# A nanobody against dihydroneopterin aldolase

The surface this nanobody covers on dihydroneopterin aldolase from Novosphingobium consists of helices and adjoining loops, where alanine, leucine, methionine and glycine lie among acidic and other polar residues. Every structure here is computed, and every effect described comes from how favorable a predicted interface looks, without any measurement.

Target sequence: MESVISLRPAPVAGYEVAETVVRLSGFEVMAAVGVNHGEIGRRQPLVIYAELGLGVGAIDRLEQTVDYRDIGAAAEQLARTHIDLIESFARQLGEACLGMGSVLWARVRIDKPEAVDNGMASVSVMVRRGDLNRTPH

Starting nanobody: QVQLVESGGGLVQAGGSLRLSCAASGFTGEPILMAWYRQAPGKEREWVAAIFTAVGKTKYADSVKGRFTISRDNAKNTVYLQMNSLKPEDTAVYYCYVNSNGQYWGQGTQVTVSA

The two are predicted to dock like this:
């Protein structure tokens, strides 16, 4: 198994990059979500926070990273279809993020501001590039 | 039921070319992205290339950029990987990946590049 731990360079002052995280924070989409009668057939705001863990080492080339605008585009596309639960929305977005590059894990938080009168309902789902027992259905 | 069927793998000499295909069926919506991964013996599965279906944007791992091309059939739901200037380091099982209302993996196709 190749290590994701950054190798220490020669004895020159500096630091080693152990992990890089790409974030999209506070991204709002109008999504068709929820199972309540008043939610069917309408869109509501979701506020999305996505974090993508990349591999070890310095990132100096475009192909080594993920364009955070691709995360937003995926969220917008997902928002166009009805999804019953924000847990499912978060999982599906996280799964899409795993395919956007050399992404080891993705964590997606979704805030649903209209779910309650006082405060905000929220879910967070983390997906990881898994072991071999994650077979397709 | 969603199914992914890879084809096009095989044995090829270094410097040669292969074209992998992944026929996807059973989807009810437009995929967010389609991608190829590979896994060499004793190594972790490695992302190789992706195509973002809405705009056709493509991305490639550093190790294959300039040599591999991912593309999608206009008739939809088939993704290809054109692999040129193949090297022994490209030897692996290649897996198709589709993200569309969930994530789906193919069974893999073996690519072997001899020196």
């Amino acid at each position: 198994m190749e290590s994701v731990i950054s190798l220490r360079p020669a004895p020159v002052a500096g630091y080693e990059v152990a992990e890089t995280v790409v974030r999209l924070s506070g991204f709002e989409v109008m999504a068709a979500v929820g199972v309540n009668h008043g939610e069917i057939g309408r869109r509501q705001p979701l506020v999305i926070y996505a974090e993508l863990g990349l591999g070890v080492g310095a990132i100096d080339r475009l192909e080594q990273t993920v364009d955070y605008r691709d995360i937003g585009a995926a969220a917008e596309q997902l928002a166009r279809t009805h999804i019953d639960l924000i847990e499912s929305f978060a999982r599906q977005l996280g799964e899409a993020c795993l395919g956007m590059g050399s992404v080891l894990w993705a964590r997606v938080r979704i805030d649903k501001p209209e779910a309650v009168d006082n405060g905000m309902a929220s879910v967070s789902v983390m997906v990881r590039r898994g072991d071999l027992n994650r077979t397709p259905h | 039921q969603v199914q992914l069927v890879e084809s096009g793998g095989g044995l090829v000499q270094a410097g040669g070319s292969l074209r992998l295909s992944c026929a996807a069926s059973g989807f009810t919506g437009e995929p967010i992205l389609m991608a190829w991964y590979r896994q060499a013996p004793g190594k972790e599965r490695e992302w190789v290339a992706a195509i973002f279906t809405a705009v056709g944007k493509t991305k490639y791992a550093d190790s294959v950029k300039g040599r591999f091309t991912i593309s999608r059939d206009n008739a939809k739901n088939t993704v290809y990987l054109q692999m040129n200037s193949l090297k022994p380091e490209d030897t692996a099982v290649y897996y198709c990946y589709v993200n569309s209302n969930g994530q789906y993996w193919g069974q893999g196709t073996q690519v072997t590049v001899s020196a």

Residues are numbered sequentially along each chain, without an antibody scheme. All changes are in the binder, and each variant is compared with the parent, the best design so far.

## The CDR loops against the helices

With glutamate in place of Leu33 in CDR1, the nanobody is predicted to bind far more weakly. The leucine rests against the target's Gly99, whereas the variant cannot be placed reliably on the target. A carboxylate is probably costly to bury against glycine, which offers no compensating charge. Leu33 stays.

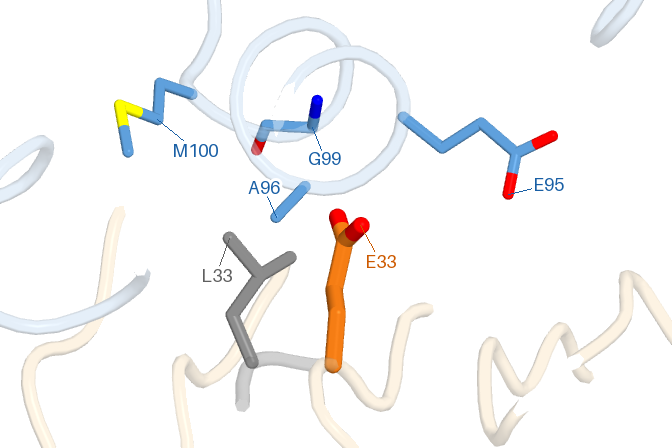
Glutamate in place of Leu33 near target Glu95, Ala96, Gly99 and Met100, with the old side chain gray, the new one orange and target residues blue. These views use one predicted model apiece and draw its polar contacts as dashes; a bond that most other predictions lack is treated as absent in the text.

Isoleucine in place of Phe52 in CDR2 is predicted to bind more tightly. Both side chains lie against the target's Asp70 and Met100, but the binder's Ala54 now also reaches target Ala73. The smaller hydrocarbon may let the loop settle closer. This variant becomes the parent.

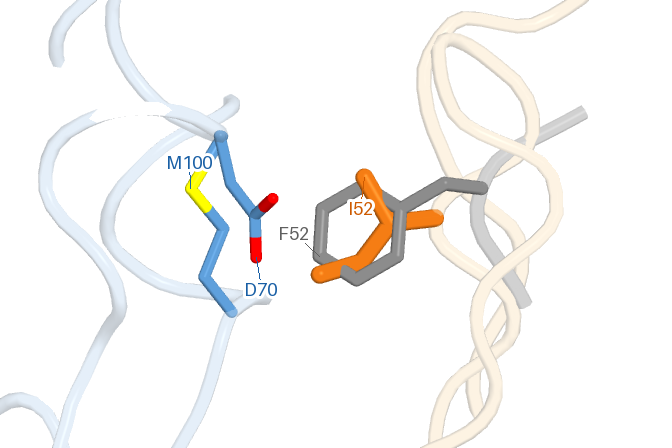
Isoleucine in place of Phe52, with target Asp70 and Met100.

The next variant has asparagine in place of Gly29 in CDR1, with threonine in place of Asn99 and serine in place of Asn101 in CDR3. It is predicted to bind more tightly. Thr99 keeps the contact with target Ala96 and adds Glu95, while Asn29 and Ser101 only graze the target. Elsewhere, binder Leu33 gains target Ala96, and Ala54 gains a backbone hydrogen bond to target Gln77. No single change can be credited, and all three are carried forward.

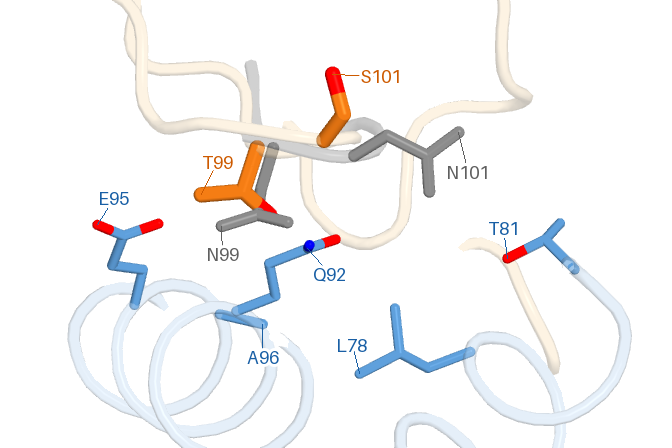
Threonine in place of Asn99 and serine in place of Asn101, with target Leu78, Thr81, Gln92, Glu95 and Ala96.

## Around the target's Ala96

Aspartate in place of Leu33, together with arginine in place of Thr99, is predicted to bind far more weakly. In the parent, Leu33 covers target Ala96, Gly99 and Met100, and Thr99 meets Glu95 and Ala96. The variant has no dependable modelled position. Burying charge near this nonpolar patch is a likely cause, though the two changes cannot be separated. Neither is kept.

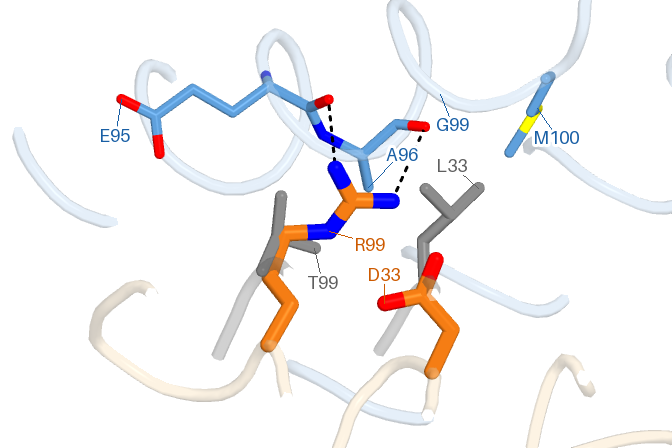
Arginine in place of Thr99 and aspartate in place of Leu33, with target Glu95, Ala96, Gly99 and Met100.

Serine in place of both Leu33 and CDR3's Tyr97, with alanine in place of Ser101, also gives far weaker predicted binding. Ser33 merely brushes target Ala96, Ser97 loses the tyrosine's hydrogen bond to the target's Glu95 backbone, and Ala101 remains peripheral. Shortening two large side chains probably leaves the interface underfilled. The parent stands.

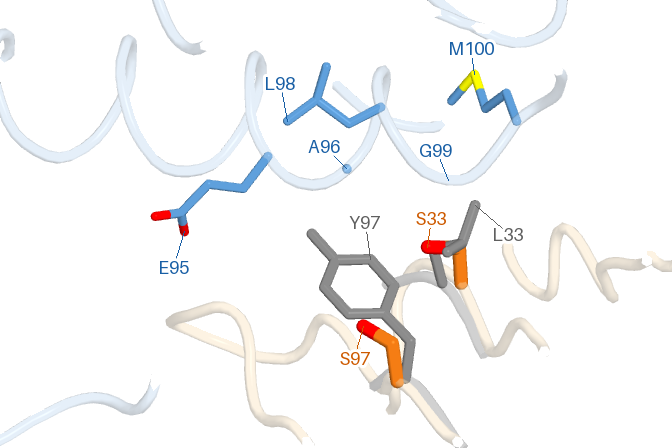
Serine in place of Leu33 and Tyr97, with target Glu95, Ala96, Leu98, Gly99 and Met100.

Valine in place of both Ile32 in CDR1 and Thr53 in CDR2 is predicted to bind more tightly. Val32 retains target Ala74, Leu78 and Ala96 and adds Gln77, while Val53 gives up the threonine's hydrogen bond to Gln77. In CDR3, Tyr97 now lies against target Gly99, and Ser101 forms a backbone hydrogen bond to target Arg91. A closer overall fit may outweigh the lost bond. Both valines pass into the new parent.

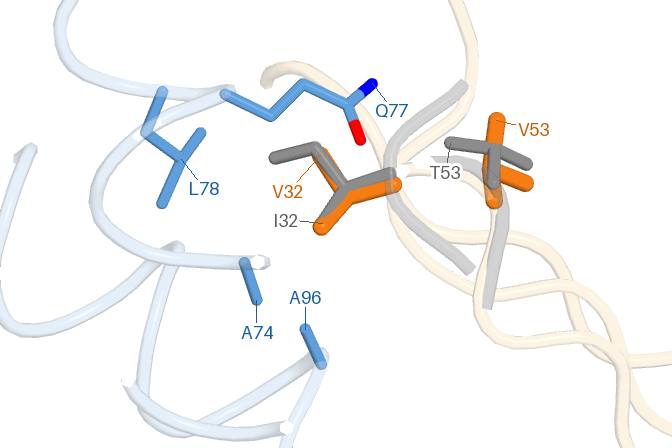
Valine in place of Ile32 and Thr53, with target Ala74, Gln77, Leu78 and Ala96.

With tyrosine in place of Leu33, predicted binding is far weaker. Leucine's fit against target Ala96, Gly99 and Met100 gives way to a complex that cannot be modelled with confidence. The rigid ring and its hydroxyl probably do not fit the space, and leucine is retained.

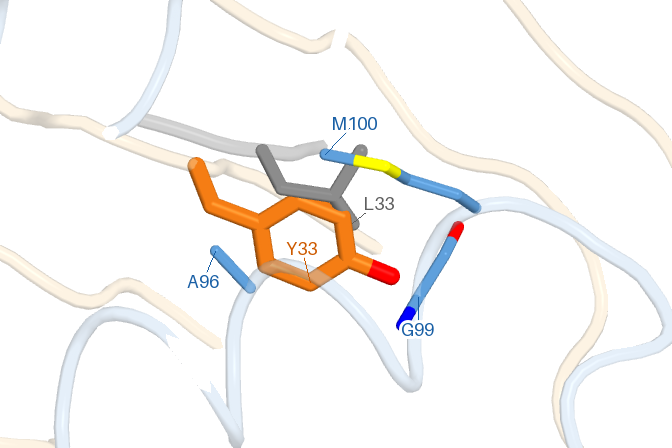
Tyrosine in place of Leu33, with target Ala96, Gly99 and Met100.

A variant with valine in place of Ala50 in CDR2, glutamine in place of Thr99 and alanine in place of Ser100 in CDR3 is predicted to bind far more weakly. Val50 makes only glancing contact, and Ala100 loses the serine's faint touch on the target. Gln99 adds hydrogen bonds to target Glu95 and the Gln92 backbone, but binder Tyr97 loses target Gly99 and Ser101 loses its bond to Arg91. New hydrogen bonds may not repay a disturbed fit nearby. The parent is unchanged.

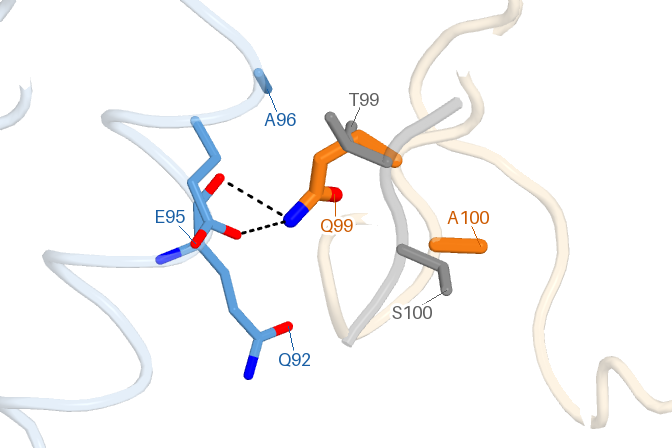
Glutamine in place of Thr99 and alanine in place of Ser100, with target Gln92, Glu95 and Ala96.

## CDR1 and the rim of the interface

Serine in place of Asn29 and aspartate in place of Ser101 leave predicted binding about the same. Ser29 loses only a fleeting contact with target Thr81, and Asp101 preserves the backbone hydrogen bond to target Arg91. These side chains appear to contribute little, and the parent is kept.

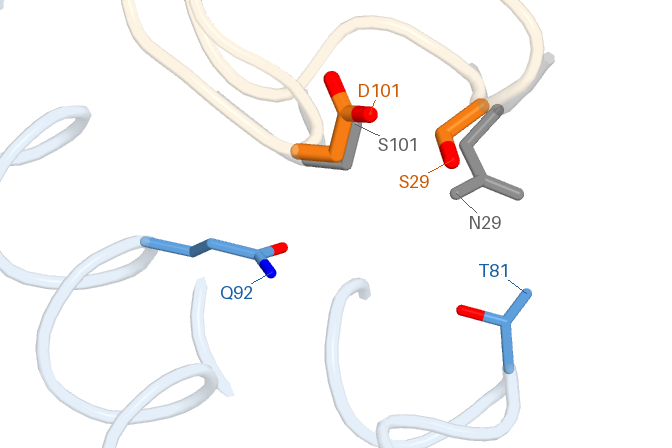
Aspartate in place of Ser101 and serine in place of Asn29, with target Thr81 and Gln92.

Tryptophan in place of Val32, isoleucine in place of CDR2's Lys57 and tyrosine in place of Ser100 together are predicted to bind far more weakly. No trustworthy arrangement of the complex emerges. The large rings may crowd the helices, especially where Val32 nestles, and isoleucine cannot reproduce Lys57's salt bridges to target Asp67 and Asp70. Any of these could be responsible, and none is kept.

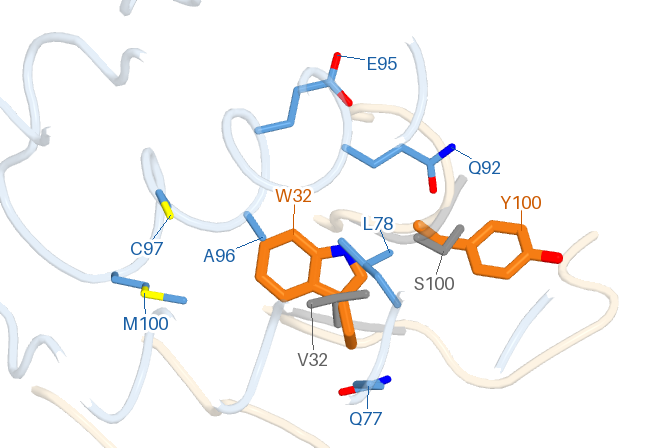
Tryptophan in place of Val32 and tyrosine in place of Ser100, laid onto the parent's position, with target Gln77, Leu78, Gln92, Glu95, Ala96, Cys97 and Met100.

Valine in place of Pro31 in CDR1 makes little difference to predicted binding. The hydrogen bond to target Gln77 survives, presumably because it uses the binder's backbone. Binder Glu30 gains contact with Gln77, while Val32 loses target Ala74 and Trp105 loses target Leu132. Proline stays.

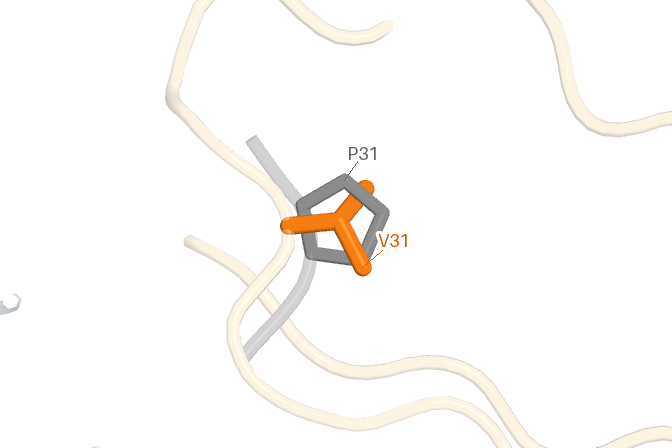
Valine in place of Pro31, with no target residue close enough to be drawn.

## CDR2, CDR3 and their polar partners

With methionine in place of Leu33 and leucine in place of Ala54, the nanobody is predicted to bind more weakly. Met33 keeps leucine's partners, and Leu54 extends to target Glu76 and Arg80. In the framework, however, Glu44 loses its salt bridge to target Arg129 and Trp47 loses packing against target Gly99. The binder may shift to accommodate the new side chains, though the contacts do not show which is responsible. Both are dropped.

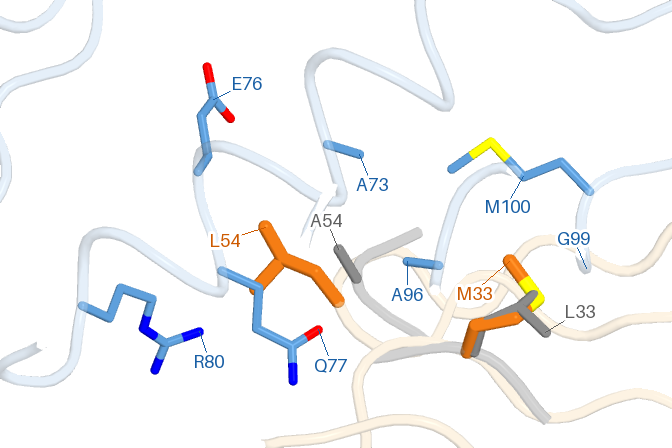
Leucine in place of Ala54 and methionine in place of Leu33, with target Ala73, Glu76, Gln77, Arg80, Ala96, Gly99 and Met100.

Aspartate in place of Ala54, arginine in place of Lys57 and phenylalanine in place of Tyr97 are predicted to bind about as tightly as the parent. Asp54 gains a salt bridge to target Arg80. Arg57 keeps the bridge to target Asp70 but loses Asp67 and approaches the like-charged Arg69. Phe97 still covers target Gly99, without the hydrogen bond to Glu95. Gains and losses may cancel, and the parent remains.

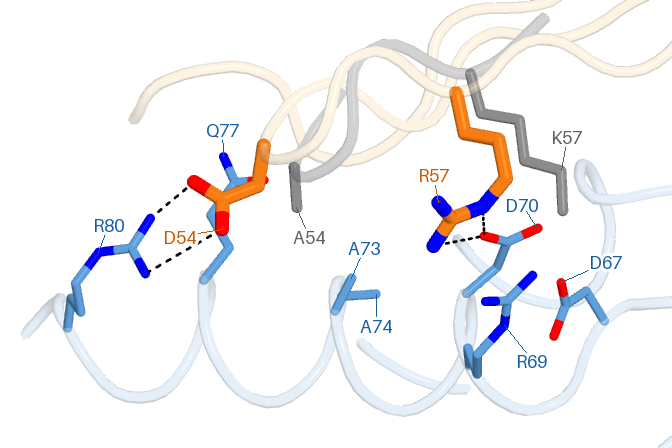
Aspartate in place of Ala54 and arginine in place of Lys57, with target Asp67, Arg69, Asp70, Ala73, Ala74, Gln77 and Arg80.

Weaker binding is predicted with tyrosine in place of Lys57 and lysine in place of CDR3's Gln103. Tyr57 forfeits both salt bridges and scarcely reaches target Asp70. Lys103 lies against target Glu95 but forms no salt bridge and loses the backbone hydrogen bond. The missing polar contacts plausibly explain the decline, and neither change is adopted.

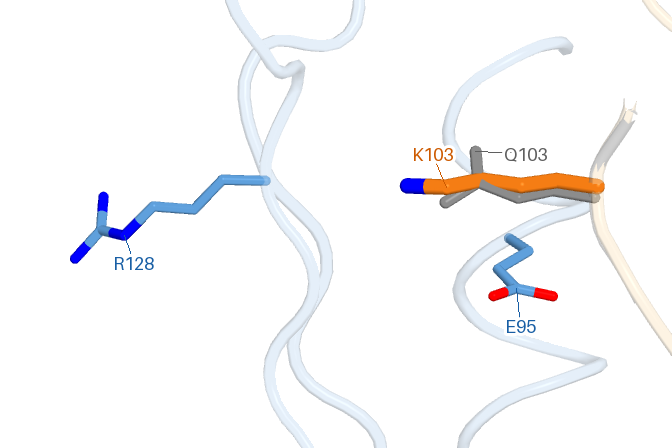
Lysine in place of Gln103, with target Glu95 and Arg128.

Arginine in place of Tyr97, with asparagine in place of Ser101, is predicted to bind more weakly. Arg97 still donates a hydrogen bond to the target's Glu95 backbone but no longer covers Gly99, and Asn101 loses the bond to target Arg91. Alongside the phenylalanine variant, this suggests that the ring at position 97 matters more than the hydroxyl, although neither change is tested alone. The parent is kept.

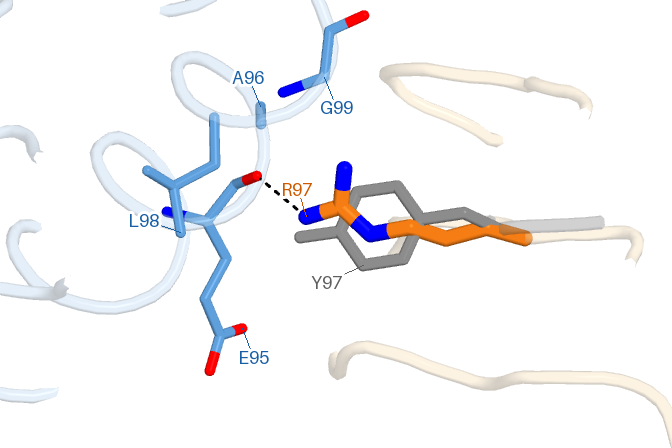
Arginine in place of Tyr97, with target Glu95, Ala96, Leu98 and Gly99.

## What the target wants from a binder

The best design carries Asn29, Val32, Ile52, Val53, Thr99 and Ser101. Its interface is modelled with confidence, and it is predicted to bind far more tightly than the starting nanobody.

Final nanobody: QVQLVESGGGLVQAGGSLRLSCAASGFTNEPVLMAWYRQAPGKEREWVAAIIVAVGKTKYADSVKGRFTISRDNAKNTVYLQMNSLKPEDTAVYYCYVTSSGQYWGQGTQVTVSA

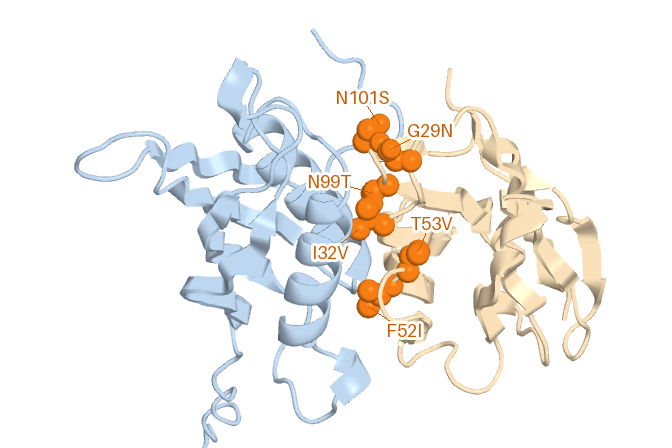
The final complex, with the target pale blue, the binder pale orange and the side chains that differ from the start as orange spheres.

The predictions favor modestly sized hydrocarbon side chains against the target's nonpolar surface: Leu33 over Ala96, Gly99 and Met100, Val32 among Ala74, Gln77, Leu78 and Ala96, and Ile52 against Asp70 and Met100. The evidence is clearest at binder positions 33 and 52, where changes are tested singly.

Combined changes suggest a preference for an aromatic ring at binder position 97, a compact threonine at 99, and a positive charge at 57 facing the target's aspartates. The framework's Tyr37 and Trp47, which hydrogen bond to the target backbone, are never varied. Binder positions 29 and 31 appear more forgiving.

The predictions argue against charge or an aromatic ring at position 33 and, less directly, against shrinking that residue or adding bulk at 32 and 99. They also disfavor gaining contacts at one residue when the established fit elsewhere is lost.